# Fitting an antibody to the helices of ribosomal protein L29

The antibody Fv in this post covers a helical surface of 50S ribosomal protein L29 from Gluconobacter. The surface mixes exposed phenylalanines and other greasy side chains with many arginines and lysines.

Target sequence: MMSRELKELETARSEMREVRDFLKRADVKAALSGLNSDALFEVTFRASRSIVRINNVIERQQQLETA

Starting Fv: VH: QVQLVQSGAEVKKPGASVKVSCKASGYTFDDYYIHWVRQAPGQGLEWVGWISPDFDETFYAQKFRGRVTMTRDTSISTAYMELSRLRSDDTAVYYCARASLTDYNSFLAYWGRGTLVTVSS VL: QAVLTQPPSVSGAPGQRVTISCTGSSSNIGKGYDVHWYQQLPGTAPKLLIYGNNERPSGVPDRFSGSKSGTSASLAITGLQAEDEADYYCQSSDRNPRILVFGGGTQLTVL

Co-folded model of the target and the binder:
């Protein structure tokens, strides 16, 4: 069974994946690339970093709740 | 558990191309960058490039631009590196690695066992 | 030449302390990028040893430690053991976070 804390973390991850989906849109990628050569990378790198951090917390919480 | 299973050794002639695969399991494939790193016999590690987790982005070390293409197939959780116009100094073990991130940059937390590519006439 | 400079070899006796340096510049370590370390045992793939300058992943003994200062980083190994005989690589980023660079590697011999 999933605790309230784990459900909140899963929701936050889902919301960040929605941000990632927005960044995948061709018009959004074109607009970011049009700003400067680094803009697309900077935004997508941070989105990826946030998802990775949430994954680490979810994995740790799952281990605590199933141990 | 995170696993990266690479395709088998390849022997190629100069001028040919090689495509190495890296099948991932034990994590959400679309959340993580995959990097490729090579190591010539008796030499150090040399970064080749990366493919982004869920964007149509790649970035290659300058030495390989124009000769390397990195792709992925999400449906089978597999990343690929193709190197064209091979020459003898491309002989190396080619590793795939799943990256993780700090606040400032990437590090390679999990590595495949490597794929030996030998280029000889 | 490697962007990050490591001594080609270091050696020590069992139980001793050794350090391995990783010397960079203002475009990499000096720009604030973290330094990560990998151990490569003979015939195997590299394995993450230290990340984020000084963080140990689970399963890495606390006799391995890392530090960073200015444009350089250091890996310290205390209580040297025979199984520590391996190649060690530092890694960081150069100019921006999308570009990875490795040190040239250091061969550690345990006498």
């Amino acid at each position: 069974m999933m605790s309230r804390e784990l459900k909140e973390l899963e929701t936050a991850r889902s919301e960040m994946r929605e941000v990632r989906d927005f960044l995948k849109r061709a018009d959004v990628k074109a607009a970011l690339s049009g700003l400067n050569s680094d803009a697309l990378f900077e935004v997508t790198f941070r989105a990826s970093r946030s998802i990775v951090r949430i994954n680490n917390v979810i994995e740790r919480q799952q281990q605590l709740e199933t141990a | 558990q995170v696993q990266l299973v690479q395709s088998g050794a390849e022997v190629k002639k100069p001028g040919a191309s090689v495509k190495v695969s890296c099948k991932a399991s034990g994590y959400t494939f679309d959340d993580y960058y995959i990097h490729w790193v090579r190591q010539a016999p008796g030499q150090g590690l040399e970064w080749v490039g990366w493919i982004s987790p869920d964007f149509d982005e790649t970035f290659y070390a300058q030495k390989f631009r124009g000769r390397v293409t990195m792709t992925r197939d999400t449906s089978i959780s597999t990343a690929y590196m193709e190197l064209s116009r091979l020459r003898s100094d491309d002989t190396a073990v080619y590793y795939c690695a799943r990256a993780s991130l700090t606040d400032y940059n990437s590090f390679l937390a999990y590595w495949g066992r490597g794929t030996l590519v030998t280029v000889s006439s | 030449q490697a962007v990050l400079t490591q001594p080609p070899s270091v050696s020590g006796a069992p139980g001793q302390r050794v350090t391995i340096s990783c010397t960079g510049s203002s475009s990499n370590i000096g720009k604030g990028y973290d330094v990560h370390w990998y151990q490569q045992l003979p015939g195997t793939a590299p394995k993450l040893l230290i990340y984020g300058n000084n963080e140990r992943p689970s399963g890495v003994p606390d006799r391995f430690s890392g530090s960073k200062s200015g444009t350089s980083a250091s890996l310290a190994i205390t209580g040297l053991q025979a199984e520590d005989e391996a190649d060690y690589y530092c890694q960081s980023s150069d100019r921006n976070p999308r570009i990875l660079v490795f040190g040239g590697g250091t061969q550690l011999t345990v006498l």

Binder residues are marked VH or VL, and unmarked residues belong to the target. Numbering runs sequentially along each chain, not by an antibody scheme. Every structure, and every verdict on whether a swap helps, hurts or preserves binding, is computed rather than measured.

## CDR-H1 and the other contact loops

Problem: How does the starting design fare with VH D31Y/Y33Q/E57W, in CDR-H1 and CDR-H2?

Solution: It ranks far lower, so the start stays. Originally, VH D31 forms salt bridges with R17 and R20, VH Y33 grazes the F41/F45 patch, and VH E57 hydrogen-bonds to T44. Losing the bridges may hurt, but the variant has no reliable pose and no swap can be singled out.

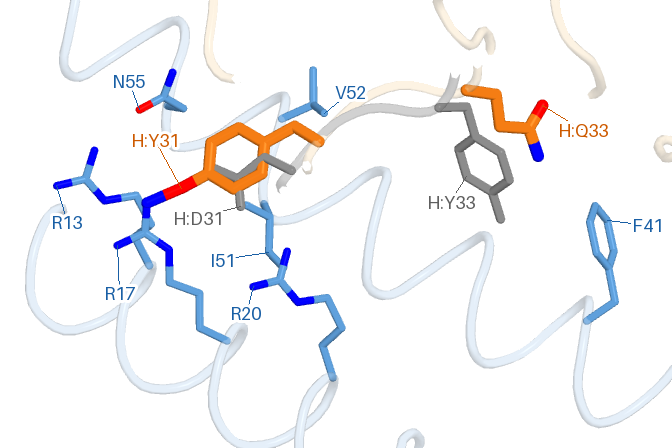
VH D31Y/Y33Q near R17, R20, F41 and N55, with old side chains gray, new ones orange and target residues blue. The close-ups each come from a single predicted structure, whose polar contacts are dashed; some don't hold up in repeat predictions, and the text doesn't count them.

Problem: What does VH Y33F do alone?

Solution: This design ranks lower and is dropped. The tyrosine only brushes F41, T44, F45 and S48, and the variant cannot be placed confidently, so contacts do not explain the cost of removing the hydroxyl.

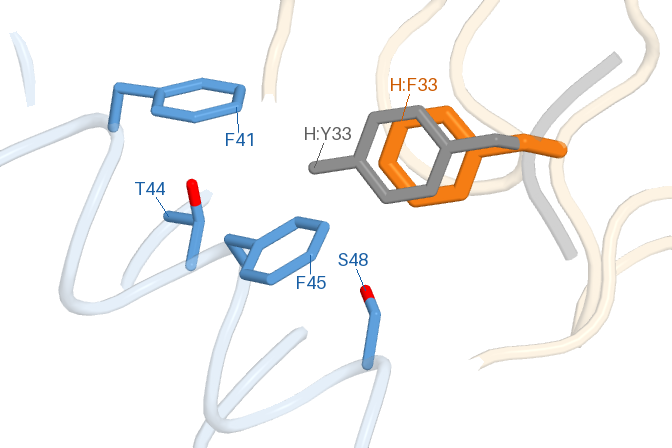
VH Y33F beside F41, T44, F45 and S48.

Problem: What about VH D31F/Y32G together with VL P97L in CDR-L3?

Solution: The combination ranks far lower and is discarded. Besides its salt bridges, VH D31 touches I51 and hydrogen-bonds to N55. VH Y32 also bonds to N55 and rests on V52, while VL P97 meets F41. No dependable pose emerges, perhaps because so much polar anchoring disappears at once.

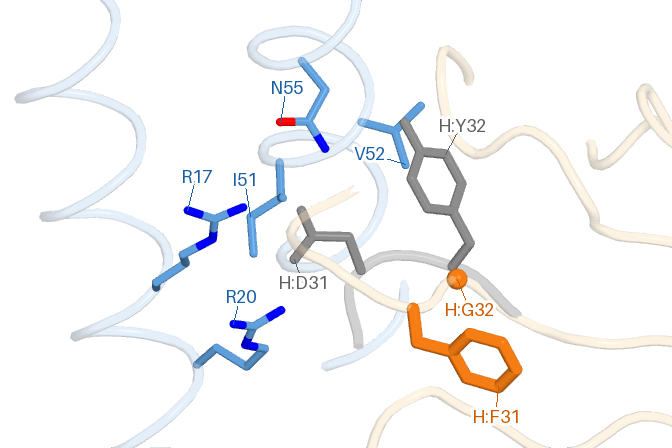
VH D31F/Y32G, overlaid on the earlier pose, near R17, R20, V52 and N55.

Problem: How does VL P97E compare with the start?

Solution: It ranks far lower and is not kept. The proline ring lies against F41, and the glutamate version has no trustworthy pose. In this setting, a charge may be a poor replacement for that nonpolar contact.

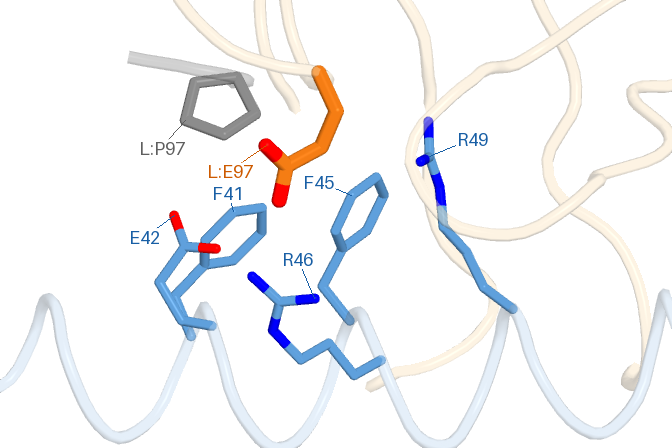
VL P97E near F41, E42, F45, R46 and R49.

Problem: Where does VH D31S/D103S/S106T, spanning CDR-H1 and CDR-H3, land?

Solution: It ranks far lower, leaving the start as the best design so far. Serines cannot make the salt bridges from VH D31 to R17 and R20, or from VH D103 to R53, while VH S106 only skims F45. Lost charge pairing is a plausible cause, though the new pose is uncertain.

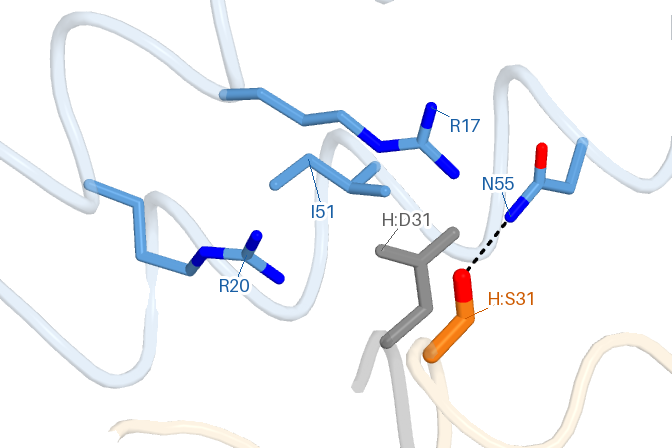
VH D31S with R17, R20, I51 and N55.

## The basic patches around R20 and R49

Problem: What happens with VH D54S/E57I/L101Y, in CDR-H2 and CDR-H3?

Solution: The design ranks higher, and all three swaps carry forward. VH S54 gives up the aspartate's salt bridges to R20 and K24, sheds a like-charge approach to D21, and touches T44. VH I57 loses the glutamate's L40 contact and T44 hydrogen bond, merely grazing T44. VH Y101 keeps the leucine's contacts with F45 and R49 and trades S48 for V52. Elsewhere, VL P97 leaves F41 and VH F55 exchanges R20 for K29. The broad tyrosine ring may suit its patch, but this design cannot divide the credit.

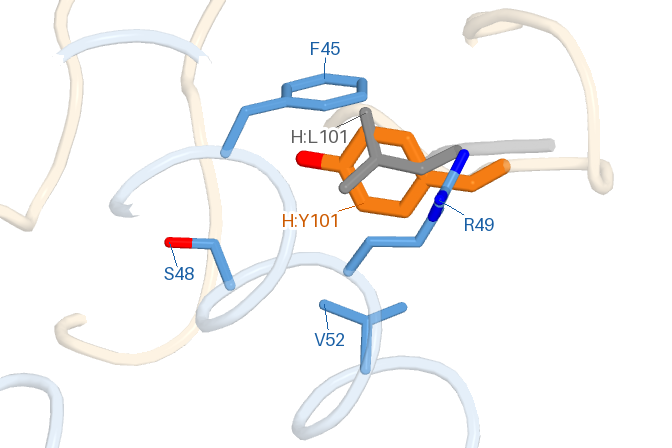
VH L101Y among F45, S48, R49 and V52.

Problem: What does adding VH D30T in CDR-H1 do?

Solution: It ranks higher and becomes the best design so far. Both residues hydrogen-bond to R20 through the backbone, so the benefit may be indirect. VH F55 regains R20 and trades its K29 packing for a backbone hydrogen bond, and VH I57 settles against L40.

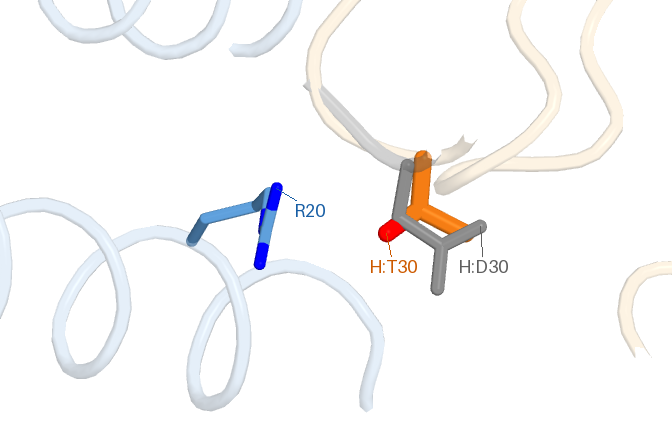
VH D30T next to R20.

Problem: How does VL P97E fare on this background?

Solution: Now it ranks higher, and it is kept. By this point VL P97 lies against F45 instead of F41. Glutamate preserves that contact and adds salt bridges to R46 and R49, although VH D103 loses its backbone hydrogen bond to R49. The intervening swaps seem to have placed this position where an acid can reach the arginines, which would explain why one swap has opposite outcomes.

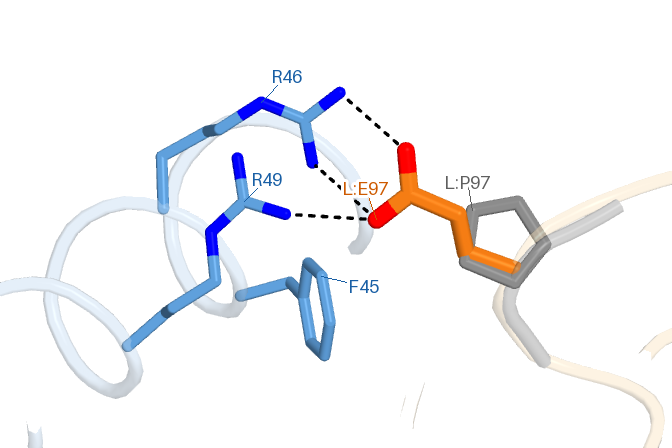
VL P97E with F45, R46 and R49.

Problem: What if VH S54D restores the starting aspartate?

Solution: The ranking is about level, so serine stays. Where serine hardly reaches R20 and K24, aspartate forms salt bridges with both, but it also sits close to D21. Repulsion and the cost of stripping water from a charge may cancel the gain.

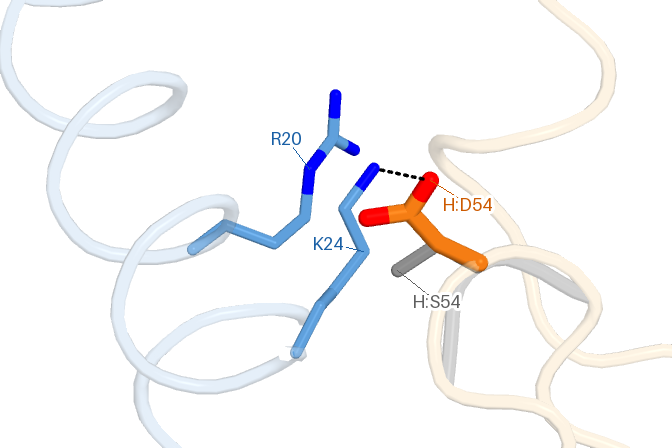
VH S54D beside R20 and K24.

## The helix face from F45 to N55

Problem: How does VH T28W/S54Q/Y101M, one swap in each heavy-chain loop, compare?

Solution: It ranks far lower and is set aside. VH W28 leans on R17, and VH Q54 meets R20 and hydrogen-bonds to D21, where their predecessors make only glancing contacts. VH M101 keeps F45 and R49 but loses V52. That loss may contribute, though the three effects cannot be separated.

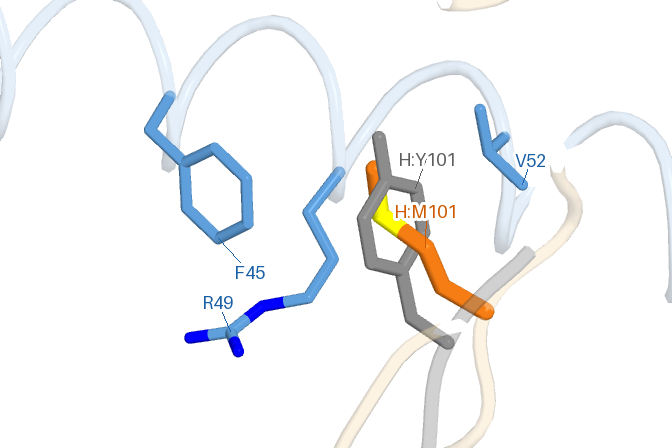
VH Y101M against F45, R49 and V52.

Problem: What does VH Y101L do by itself?

Solution: Leucine ranks lower, so tyrosine remains. It holds R49 and V52 but lets go of F45. Of the residues tried here, only tyrosine spans all three, suggesting that the reach of its flat ring matters.

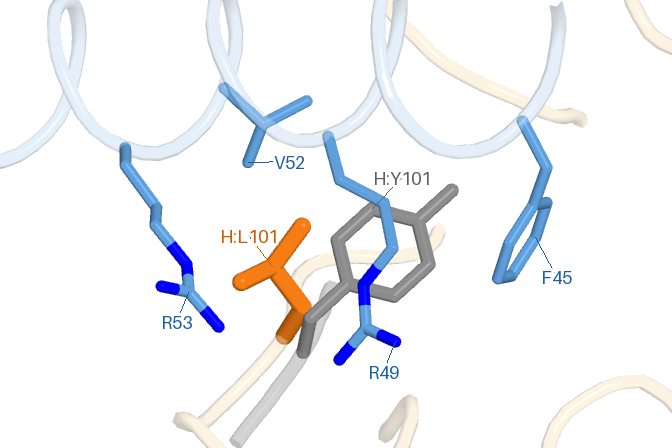
VH Y101L near F45, R49, V52 and R53.

Problem: What is the effect of VH Y32F in CDR-H1?

Solution: The design ranks far lower, and tyrosine is retained. Phenylalanine still touches V52 and N55 but cannot hydrogen-bond to N55. That bond appears important, since new polar links from VH T28 to R17, VH R98 to E59 and VH S100 to N56 do not compensate. VH I57 also slips off T44, which may add to the cost.

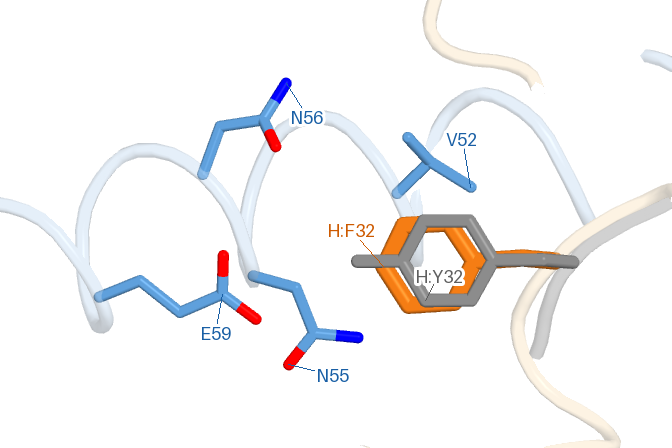
VH Y32F with V52, N55, N56 and E59.

Problem: How does VH Y33F fare in the best design so far?

Solution: It ranks lower here too and is dropped. Tyrosine now rests on F45 and S48, whereas phenylalanine keeps only S48. The hydroxyl is favored on both backgrounds and may help seat the ring, although it shows no hydrogen bond to the target.

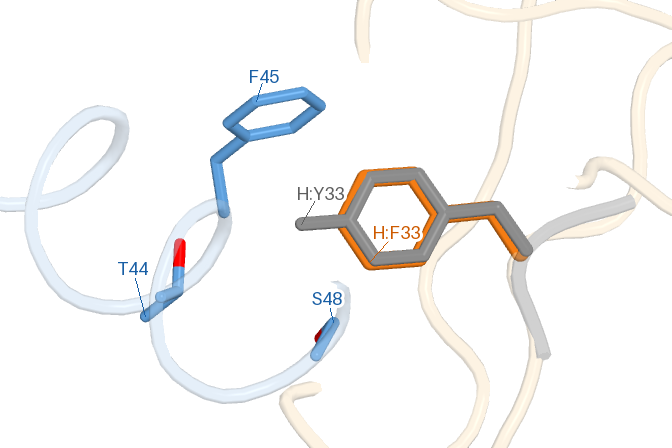
VH Y33F beside T44, F45 and S48.

## The stretch from D38 to T44

Problem: What follows from VL R98E in CDR-L3?

Solution: This swap ranks far lower, so arginine stays. It forms a salt bridge with D38 and lies along F41, while the glutamate variant finds no reliable pose. An acid would probably repel D38, however basic the rest of the surface is.

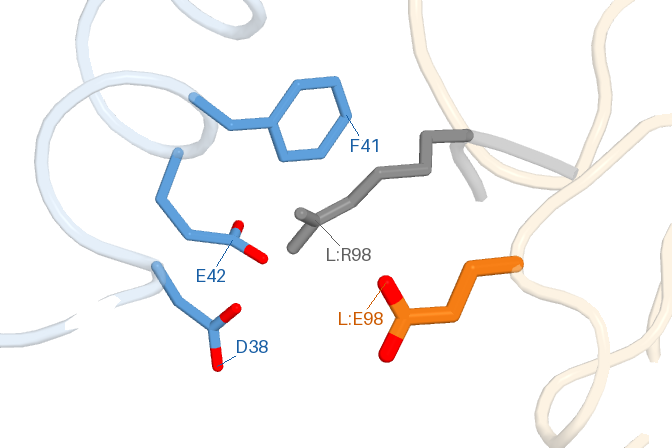
VL R98E, overlaid on the earlier pose, near D38, F41 and E42.

Problem: Where does VH I57N in CDR-H2 place the design?

Solution: It ranks far lower, and isoleucine is kept. Isoleucine nestles against L40 and T44, but asparagine only skims T44. The similarly sized polar side chain seems unable to replace that hydrophobic packing, even with VH S54 gaining a contact with R20.

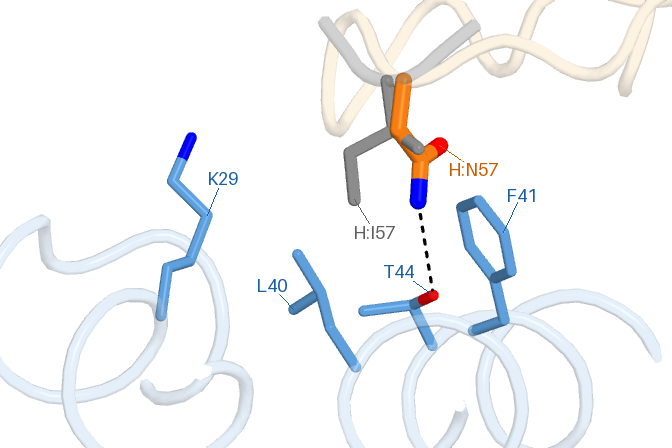
VH I57N near K29, L40, F41 and T44.

## The whole interface

The best design overall carries VH D30T/D54S/E57I/L101Y and VL P97E. It ranks far higher than the start, and its interface is predicted with confidence.

Final Fv: VH: QVQLVQSGAEVKKPGASVKVSCKASGYTFTDYYIHWVRQAPGQGLEWVGWISPSFDITFYAQKFRGRVTMTRDTSISTAYMELSRLRSDDTAVYYCARASYTDYNSFLAYWGRGTLVTVSS VL: QAVLTQPPSVSGAPGQRVTISCTGSSSNIGKGYDVHWYQQLPGTAPKLLIYGNNERPSGVPDRFSGSKSGTSASLAITGLQAEDEADYYCQSSDRNERILVFGGGTQLTVL

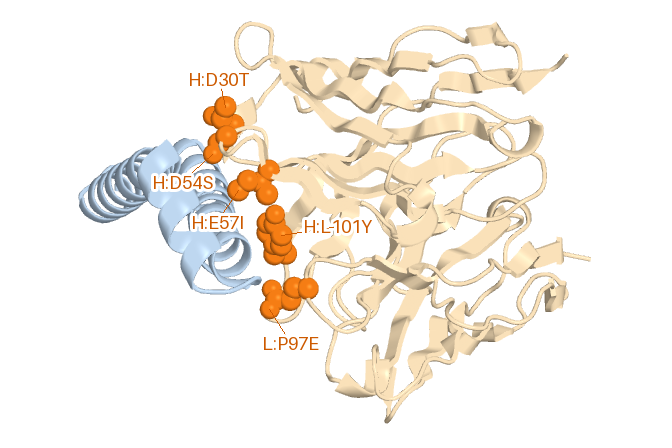
The final complex, with the target pale blue, the binder pale orange and side chains that differ from the start as orange spheres.

The predictions favor aromatic and nonpolar side chains over the target's greasy patches. VH Y101 spans F45, R49 and V52, VH Y33 rests on F45 and S48, and VH I57 covers L40 and T44. VH W50 on F41 and VH F55 around L23 add packing, though neither is varied.

They also favor charges matched to local partners: VH D31 with R17 and R20, VH D103 with R53, and VL R98 with D38. VL E97 pairs with R46 and R49, but helps only on the background with the heavy-chain swaps. Threonine is preferred to aspartate at VH 30, tyrosine at VH 32 supplies a hydrogen bond to N55, and VH 54 accepts serine or aspartate.

For predicted binding, avoid removing the hydroxyls of VH Y32 and VH Y33, shrinking VH Y101 to leucine, putting asparagine at VH 57, or pointing an acid at D38. Replacing VH D31 also looks risky, although it is only ever changed alongside other swaps.